Interviewer: A glutamate on a helix of the target draws in four neighboring residues of an antibody's first heavy-chain loop. The target is the S-adenosylmethionine decarboxylase proenzyme from a Dehalococcoidia bacterium, and the binder is an antibody Fv. Residues count sequentially along each chain, with H: for heavy and L: for light.

Target: MHLAIDGYGADSAKLSDETLVFRFLDEYPNVIGMTKVAAPQVYSYTGKVPDDWGVSGFVIIAESHISVHTFPDKGYLNIDIFSCNDFDISTSLDDVKAAFGVKGEVKTWTMDRSFDHATPREAYAGMVRERVFLSTARGSGDA
Starting Fv: VH: QVQLVQSGAELKKPGSSVKVSCKASGYLSLFAAFNWVKQAPGQGLEWIGRIKPLSGKTHYNQDFKDKATLTVDKSTNTAYMELSSLRSEDTAVYYCARQDYYAFYDWGQGTLVTVSS VL: DIQMTQSPSTLSASVGDRVTITCKASENNDKRLSWYQQKPGKAPKLLIYGASNLETGVPSRFSGSGSGTDFTLTISSLQPDDFATYYCGQVSPHSSTFGQGTKVEVK

A model of the two together, with the target as the first chain:
Amino acid sequence: MHLAIDGYGADSAKLSDETLVFRFLDEYPNVIGMTKVAAPQVYSYTGKVPDDWGVSGFVIIAESHISVHTFPDKGYLNIDIFSCNDFDISTSLDDVKAAFGVKGEVKTWTMDRSFDHATPREAYAGMVRERVFLSTARGSGDA
Amino acid sequence: QVQLVQSGAELKKPGSSVKVSCKASGYLSLFAAFNWVKQAPGQGLEWIGRIKPLSGKTHYNQDFKDKATLTVDKSTNTAYMELSSLRSEDTAVYYCARQDYYAFYDWGQGTLVTVSS
Amino acid sequence: DIQMTQSPSTLSASVGDRVTITCKASENNDKRLSWYQQKPGKAPKLLIYGASNLETGVPSRFSGSGSGTDFTLTISSLQPDDFATYYCGQVSPHSSTFGQGTKVEVK
């Protein structure tokens, strides 16, 4: 399951807190039944315009990931949760809202990214066709 | 490891209320959930409800919706369960437990609540 | 709510026996099934999580199996310390439930 989340009206202090972003990425895999491959990586960044700055981070979980990008001056964040397990979307939304103090609108997108072929040859052909299709549109549902 | 220490035994009269505490010590995840479980004398385990300290969000067993109220003090990592309008069938040992995705990993020692006239 | 049906309710066994306890969920719970041991006057203790994963410090004679709705706890060679009551339990996003329990007692 791949869940993308845009949150608005979030707490600026929480969005700028590198330690909070690290703890979210470090601990949330266990909440959705996943195991980290390595410790999260978290960075502060500054863009080209005054209010384009924030905290970005990710954690790899098997062949999946969780990512967080915050924009404290905008009260905005986006989160991708890609997991090979199914997880409860409403619970994940509540967890994100509570962790980052999201009080405004929340937008979500879900994608089913599954492998469903009878043989390795058919599986390879399916992956090639899907990659060609996605290259003519926005990539694999990344926000 | 998380250790859960519950408040002591309570002897109550019918119609009164009781508040049981459960203090967590050690490392506690941002997403930890406290759960409460009833075990009446000679009976099995019955889930009462859960509370997540981060959000204050609660979920209740329908059978306990009008009986139990769950709260938490985030500053002390202490969960509370209040049982109201006590009756003799509320006599039980009450456990708190720390939940993760799969299971209840750590359990308190239990609190005996006895309701008698 | 997911109902958990556990069997048998009581099981008489001797030290060295292979013991099998079953648990059936009313619907698929994505292997969020666990097994607990409880001795008289003590809190429950987690044995198995995620249907088949052994908790730290639990002897290897305990094992769990199953998927979908049917789950099994096995004790490969019963020891004196294993006479206790065993519960299956499940965790879902909005609720949790336990089986009725299985008392394993001396034959």

What holds them together at the start?

Designer: That glutamate is target Glu27. H:Tyr27 and H:Ser29 hydrogen-bond to it, H:Leu30 reaches it through its backbone, and H:Phe31 packs on it and on target Phe24, Tyr28, Val31 and Asp95. In the second heavy loop, H:Lys52 and H:Lys57 form salt bridges with target Asp95 and Asp94, while H:Leu54 covers Ala98 and Ala99. H:Tyr101, in the third, packs on Val31, Ile32 and Gly33. All of this is modeled: structures and binding effects alike are computed estimates, with no experiment behind them yet.

Interviewer: Take the first mutant: glycine in place of H:Phe31, arginine in place of H:Lys52, glycine in place of H:Leu54 and histidine in place of H:Tyr101.

Designer: It is predicted to be strongly deleterious, so the start remains the running best. The model finds no trustworthy placement for the mutant. Glycine has no side chain, so two greasy contacts probably vanish, at Phe24 and its neighbors and at the alanines. Arginine keeps the positive charge, but the four mutations can't be separated.

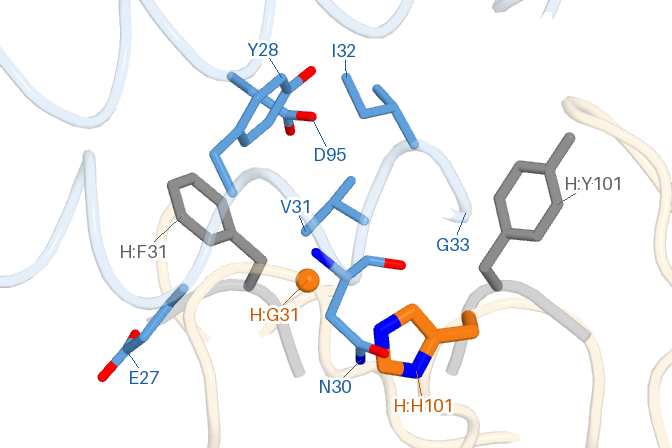
Glycine in place of H:Phe31 and histidine in place of H:Tyr101, with the old side chains gray, the new ones orange, and target Glu27, Tyr28, Asn30, Val31, Ile32, Gly33 and Asp95 blue. Each close-up shows one of several predicted models, with close polar atoms joined by dashes; the text counts only contacts that most of the models share.

Interviewer: Next, asparagine in place of H:Ser29 and methionine in place of H:Leu30.

Designer: Predicted binding is improved, and this mutant becomes the running best. H:Asn29 now hydrogen-bonds to the backbone of Glu27 and packs on it, perhaps because its amide is larger than serine's hydroxyl group. H:Met30 keeps its predecessor's contacts with Arg23 and Glu27. Elsewhere, H:Tyr101 gains a hydrogen bond to the backbone of target Asp86, while H:Asp100 loses its bond to Asn30. Neither mutation can claim the gain alone.

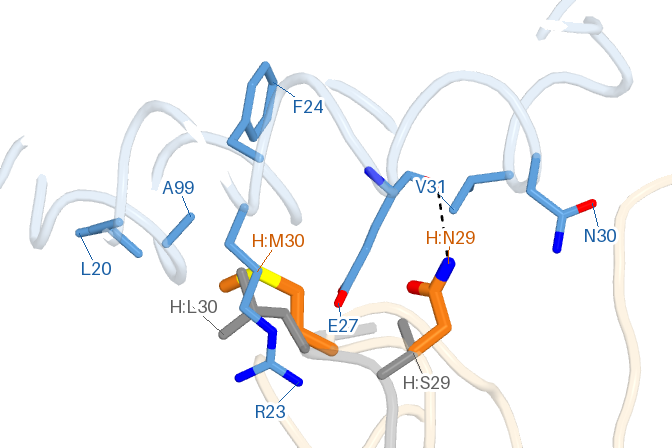
Asparagine in place of H:Ser29 and methionine in place of H:Leu30, near target Leu20, Arg23, Phe24, Glu27, Asn30, Val31 and Ala99.

Interviewer: On that background, tyrosine in place of H:Asn29, leucine in place of H:Met30, alanine in place of H:Leu54 and phenylalanine in place of H:Tyr101?

Designer: Predicted affinity falls sharply, and the running best stands. Again the binder has no reliable pose. Phenylalanine lacks the hydroxyl that lets H:Tyr101 hydrogen-bond to the Asp86 backbone, which may contribute. Leucine merely restores the starting residue at 30, but the mutant doesn't isolate any of the four.

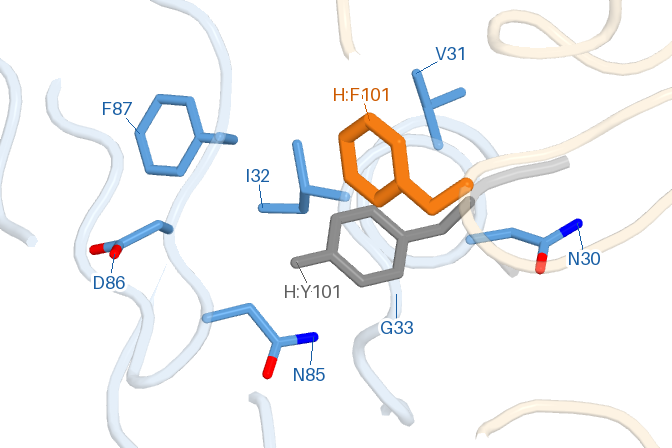
Phenylalanine in place of H:Tyr101, near target Asn30, Val31, Ile32, Gly33, Asn85, Asp86 and Phe87.

Interviewer: Now serine in place of H:Asn29, histidine in place of H:Pro53, phenylalanine in place of H:Tyr102 and tyrosine in place of L:His94.

Designer: This mutant is predicted to be neutral, so it isn't carried forward. H:Ser29 still hydrogen-bonds to Glu27 and packs on it; being small and polar, it probably fills much of asparagine's role. H:Phe102 packs on Gly33, and L:Tyr94 hydrogen-bonds to target Asp88, yet these extra contacts bring no predicted gain. Position H:53 has no lasting contact either way.

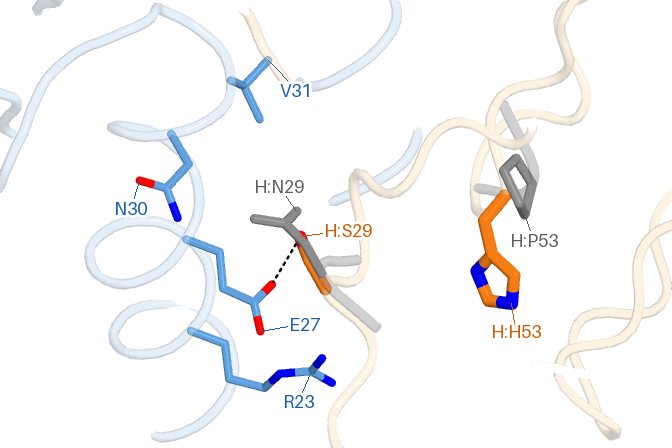
Serine in place of H:Asn29 and histidine in place of H:Pro53, near target Arg23, Glu27, Asn30 and Val31.

Interviewer: And tryptophan in place of H:Tyr27 with asparagine in place of H:Leu28?

Designer: The pair is predicted to impair binding, plainly, and the running best is kept. H:Tyr27 had hydrogen bonds to Arg23 and Glu27; H:Trp27 holds no stable contact. Tryptophan is bulkier and lacks tyrosine's hydroxyl, a likely part of the problem. H:Leu28 also gives up its backbone hydrogen bond to Arg23, and H:Asn28 only grazes Glu27.

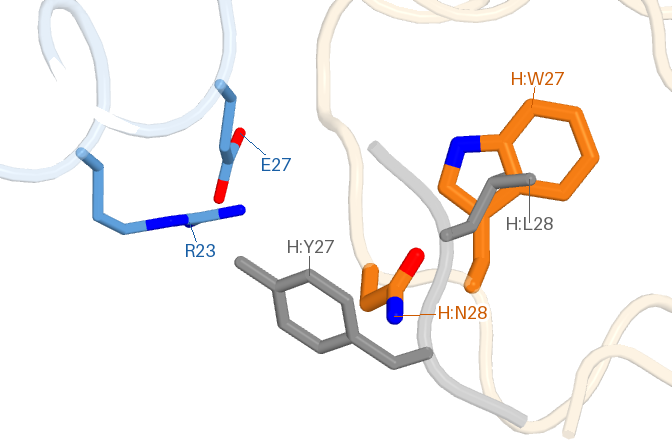
Tryptophan in place of H:Tyr27 and asparagine in place of H:Leu28, near target Arg23 and Glu27.

Interviewer: What about tyrosine in place of H:Phe31, threonine in place of H:Ser55, aspartate in place of H:Tyr102 and glutamate in place of L:Asp30?

Designer: Strongly deleterious, by prediction; the running best holds. No dependable pose emerges. H:Phe31 sits on Phe24, Tyr28, Val31, Asp95 and Ala99, and tyrosine would bring a polar hydroxyl into that largely greasy patch, a possible cause. L:Glu30 also keeps the negative charge that L:Asp30 holds near Asp86. The blame can't be divided.

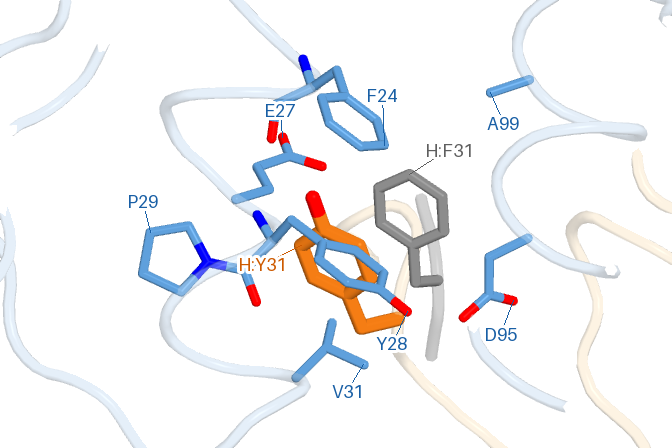
Tyrosine in place of H:Phe31, near target Phe24, Glu27, Tyr28, Pro29, Val31, Asp95 and Ala99.

Interviewer: Then glutamate in place of H:Asp100, lysine in place of L:Asp30 and threonine in place of L:Ser95.

Designer: Predicted binding is essentially unchanged, so the running best stays. L:Lys30 replaces a like charge near Asp86 with an opposite one, but H:Tyr101 loses its hydrogen bond to that residue's backbone. The two effects may offset each other. H:Glu100 only skims Asn30 and Val31, and L:Thr95 is as idle as the serine was.

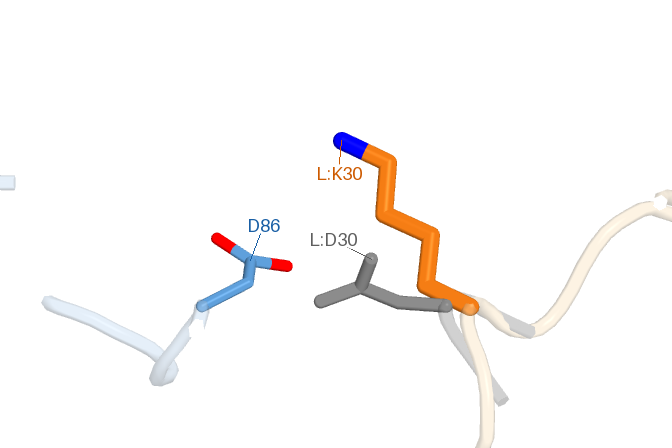
Lysine in place of L:Asp30, near target Asp86.

Interviewer: Keep that glutamate at H:Asp100 and threonine at L:Ser95, leave L:Asp30 alone, and put aspartate in place of H:Tyr105?

Designer: Predicted affinity rises, and this mutant is the new running best. H:Glu100 now hydrogen-bonds to Asn30, where aspartate only brushed it; glutamate's longer side chain may help. The contacts leave much unexplained, though: H:Asp105 and L:Thr95 touch nothing steadily, and H:Tyr101 again loses its Asp86 bond. Glutamate and threonine were neutral alongside L:Lys30, so they don't account for the gain by themselves.

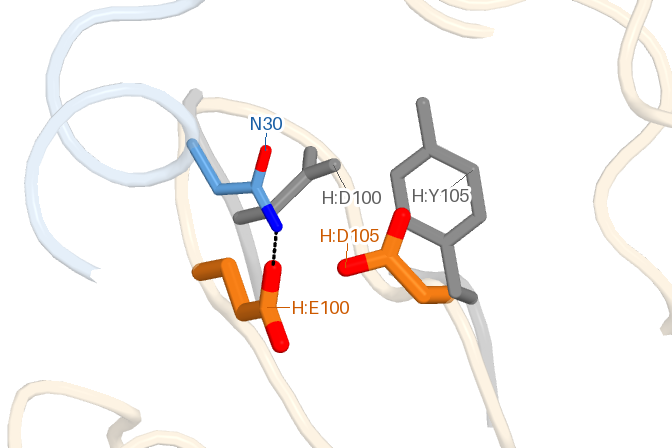
Glutamate in place of H:Asp100 and aspartate in place of H:Tyr105, near target Asn30.

Interviewer: From there, lysine in place of H:Asn29, phenylalanine in place of H:Tyr101, serine in place of L:Asp30 and lysine in place of L:Arg32.

Designer: Predicted binding is reduced, and the running best remains. H:Lys29 still packs on Glu27 but loses the hydrogen bond to its backbone; opposite charge alone probably doesn't make up for that. H:Phe101 shifts from Ile32 and Gly33 to Asn30, and L:Lys32 loses arginine's light touch on Asp88. Which change costs most is unclear.

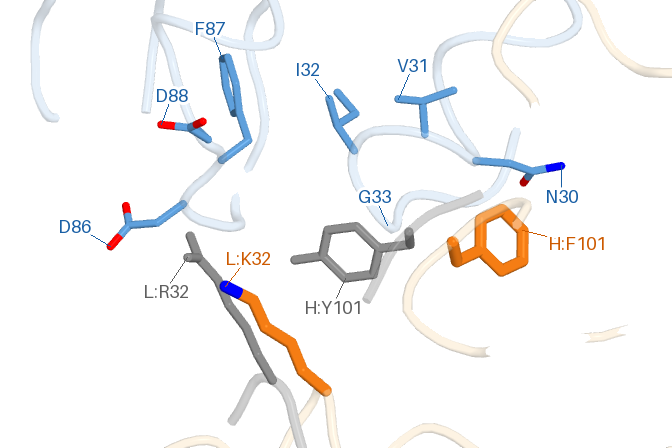
Phenylalanine in place of H:Tyr101 and lysine in place of L:Arg32, near target Asn30, Val31, Ile32, Gly33, Asp86, Phe87 and Asp88.

Interviewer: Next: tryptophan in place of H:Leu28, leucine in place of H:Phe31, tyrosine in place of H:Ser55 and phenylalanine in place of H:Tyr101.

Designer: A large predicted loss, so nothing is carried forward. The pose can't be trusted. Leucine is greasy but not aromatic, so it may be a poor stand-in for H:Phe31 beside target Phe24 and Tyr28. The other three mutations could matter just as much.

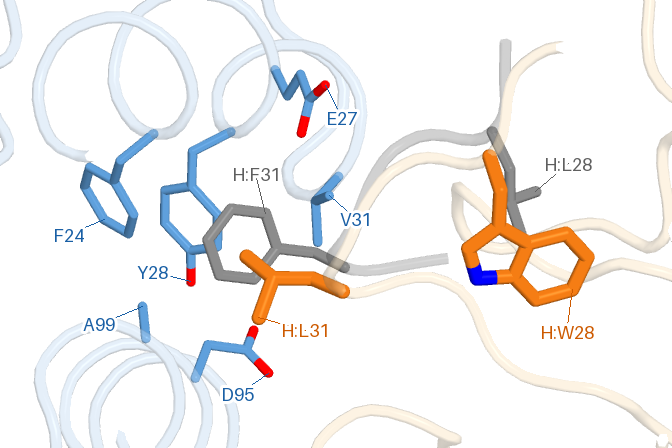
Leucine in place of H:Phe31 and tryptophan in place of H:Leu28, near target Phe24, Glu27, Tyr28, Val31, Asp95 and Ala99.

Interviewer: Tryptophan in place of H:Tyr27 again, now with valine in place of H:Leu54 and alanine in place of L:Pro93?

Designer: This one is predicted to be severely deleterious, and the running best is untouched. No convincing pose survives. Valine and alanine are both smaller than the residues they replace, so they probably cover less of Ala98 and Ala99, and of Asp88. Tryptophan at H:27 has now been part of two losing mutants.

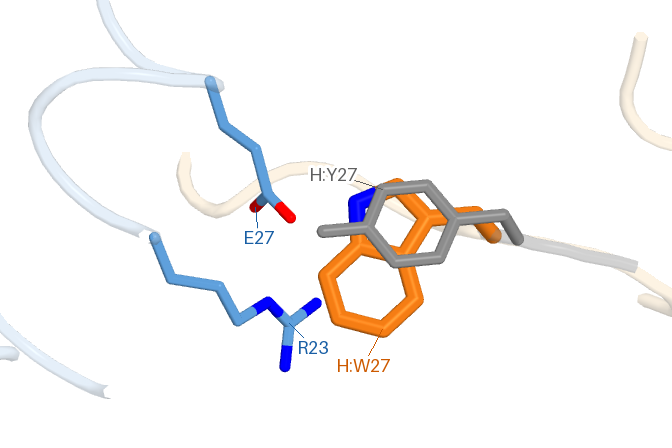
Tryptophan in place of H:Tyr27, near target Arg23 and Glu27.

Interviewer: Phenylalanine in place of H:Leu28, phenylalanine in place of H:Leu54, proline in place of L:Arg32 and serine in place of L:Pro93?

Designer: Predicted affinity drops steeply; the running best survives. The model can't place this binder either. At H:54, phenylalanine may be too bulky against the two alanines, though that is one suspect among four.

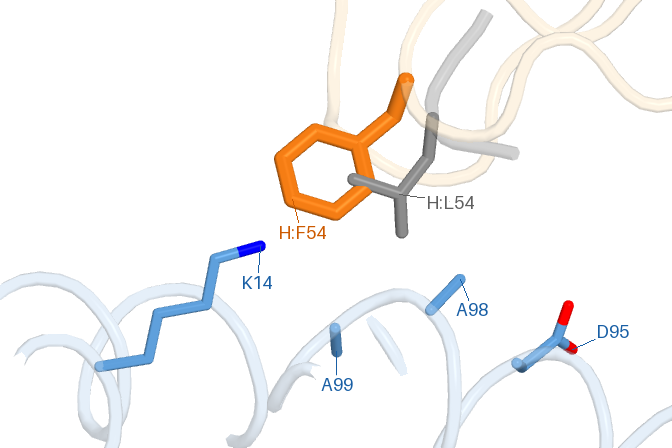
Phenylalanine in place of H:Leu54, near target Lys14, Asp95, Ala98 and Ala99.

Interviewer: Leucine in place of H:Phe31, glutamate in place of H:Leu54 and tyrosine in place of L:Asp30?

Designer: The mutant is predicted to impair binding badly, and the running best persists. Once more there is no credible pose. Glutamate puts a negative charge where leucine met alanines, with acidic Asp95 close by, which is a plausible source of trouble. Leucine at H:31 may add to it.

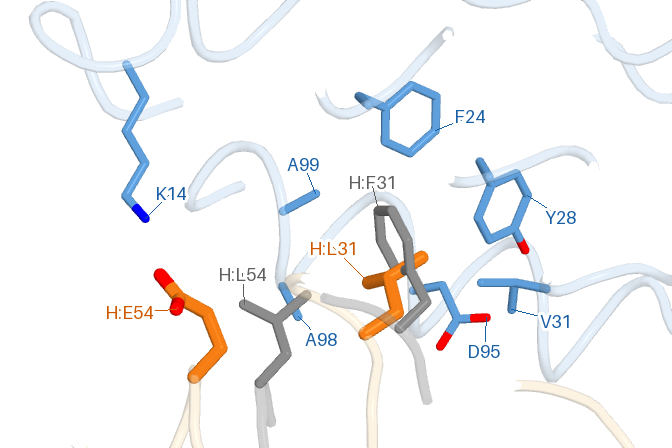
Leucine in place of H:Phe31 and glutamate in place of H:Leu54, near target Lys14, Phe24, Tyr28, Val31, Asp95, Ala98 and Ala99.

Interviewer: Just two now: asparagine in place of H:Lys52 and asparagine in place of H:Glu100.

Designer: Predicted binding is far weaker, and the running best stays put. This time the contacts are visible. H:Asn52 trades the salt bridge with Asp95 for a hydrogen bond, and losing the positive charge probably hurts. H:Asn100 barely meets Asn30. New contacts from H:Phe31 to Glu27 and from the H:Tyr101 backbone to the Asn30 backbone don't rescue it.

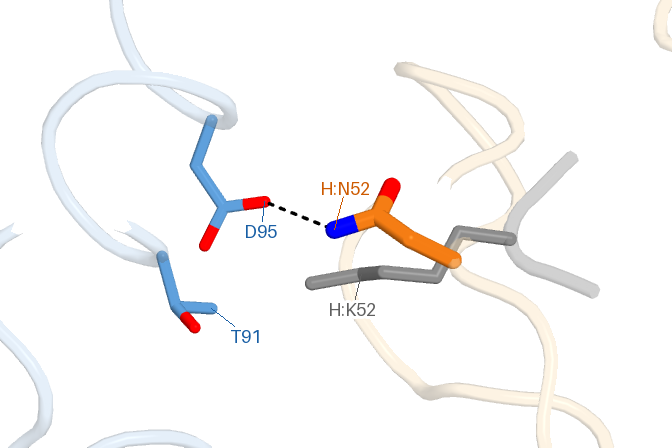
Asparagine in place of H:Lys52, near target Thr91 and Asp95.

Interviewer: Glutamine in place of H:Leu28, tyrosine in place of H:Asn29, valine in place of H:Tyr101 and lysine in place of L:Asp30?

Designer: Strongly deleterious again in the predictions, with the running best unchanged. H:Gln28 keeps the backbone hydrogen bond to Arg23, but H:Tyr29 loses the one to Glu27's backbone, and H:Met30 no longer packs on Arg23. H:Val101 moves to Asn30; without an aromatic ring, it probably can't replace tyrosine's contacts with Ile32 and Gly33.

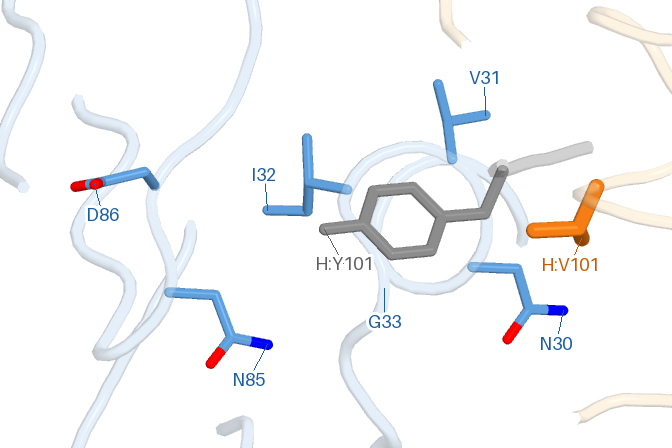
Valine in place of H:Tyr101, near target Asn30, Val31, Ile32, Gly33, Asn85 and Asp86.

Interviewer: And in the light chain, histidine in place of L:Asn29, lysine in place of L:Asp30, glutamine in place of L:Lys31 and lysine in place of L:Ser92?

Designer: The quartet is predicted to be beneficial and becomes the running best. L:Gln31 hydrogen-bonds to target Asn85 and packs on it, where lysine had no steady contact; two polar amides plausibly suit each other. The other three touch nothing steadily, so their share is unknown.

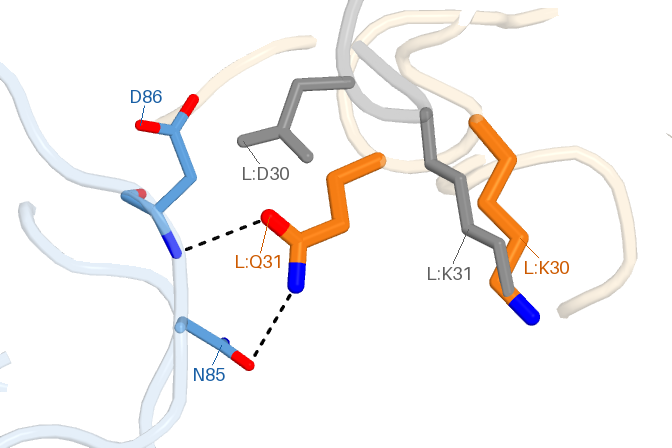
Glutamine in place of L:Lys31 and lysine in place of L:Asp30, near target Asn85 and Asp86.

Interviewer: So which design finishes on top?

Designer: That last mutant, with a large predicted improvement over the start. It also carries H:Asn29, H:Met30, H:Glu100, H:Asp105 and L:Thr95. In its model, H:Tyr101 again hydrogen-bonds to the Asp86 backbone, and L:Arg32 forms a salt bridge with Asp86.

Final Fv: VH: QVQLVQSGAELKKPGSSVKVSCKASGYLNMFAAFNWVKQAPGQGLEWIGRIKPLSGKTHYNQDFKDKATLTVDKSTNTAYMELSSLRSEDTAVYYCARQEYYAFDDWGQGTLVTVSS VL: DIQMTQSPSTLSASVGDRVTITCKASENHKQRLSWYQQKPGKAPKLLIYGASNLETGVPSRFSGSGSGTDFTLTISSLQPDDFATYYCGQVKPHTSTFGQGTKVEVK

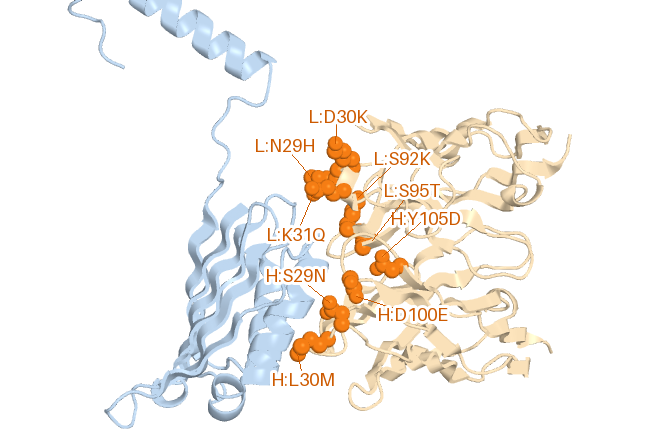
The whole final complex, with the target pale blue, the binder pale orange and the side chains that differ from the start shown as orange spheres.

Interviewer: What does this target want from a binder?

Designer: The predictions favor a greasy center ringed by charge and polarity. At H:31 they favor phenylalanine; glycine, tyrosine and leucine all appear in badly losing mutants. At H:54 they favor leucine over anything smaller, bulkier or charged. H:Tyr101 looks best left as tyrosine, and H:Tyr27 is better not swapped for tryptophan.

Around Glu27, a small polar residue suits H:29: asparagine or serine, rather than lysine or tyrosine. Facing the acidic residues, lysine is favored at H:52, and H:Lys57, never varied, keeps its salt bridge with Asp94. Glutamate at H:100 and glutamine at L:31 look useful for meeting Asn30 and Asn85. L:Arg32 and L:Pro93 appear worth keeping, on thinner evidence.

Every one of these mutations was tried in company, so these are preferences drawn from patterns, not isolated effects, and laboratory binding is still an open question.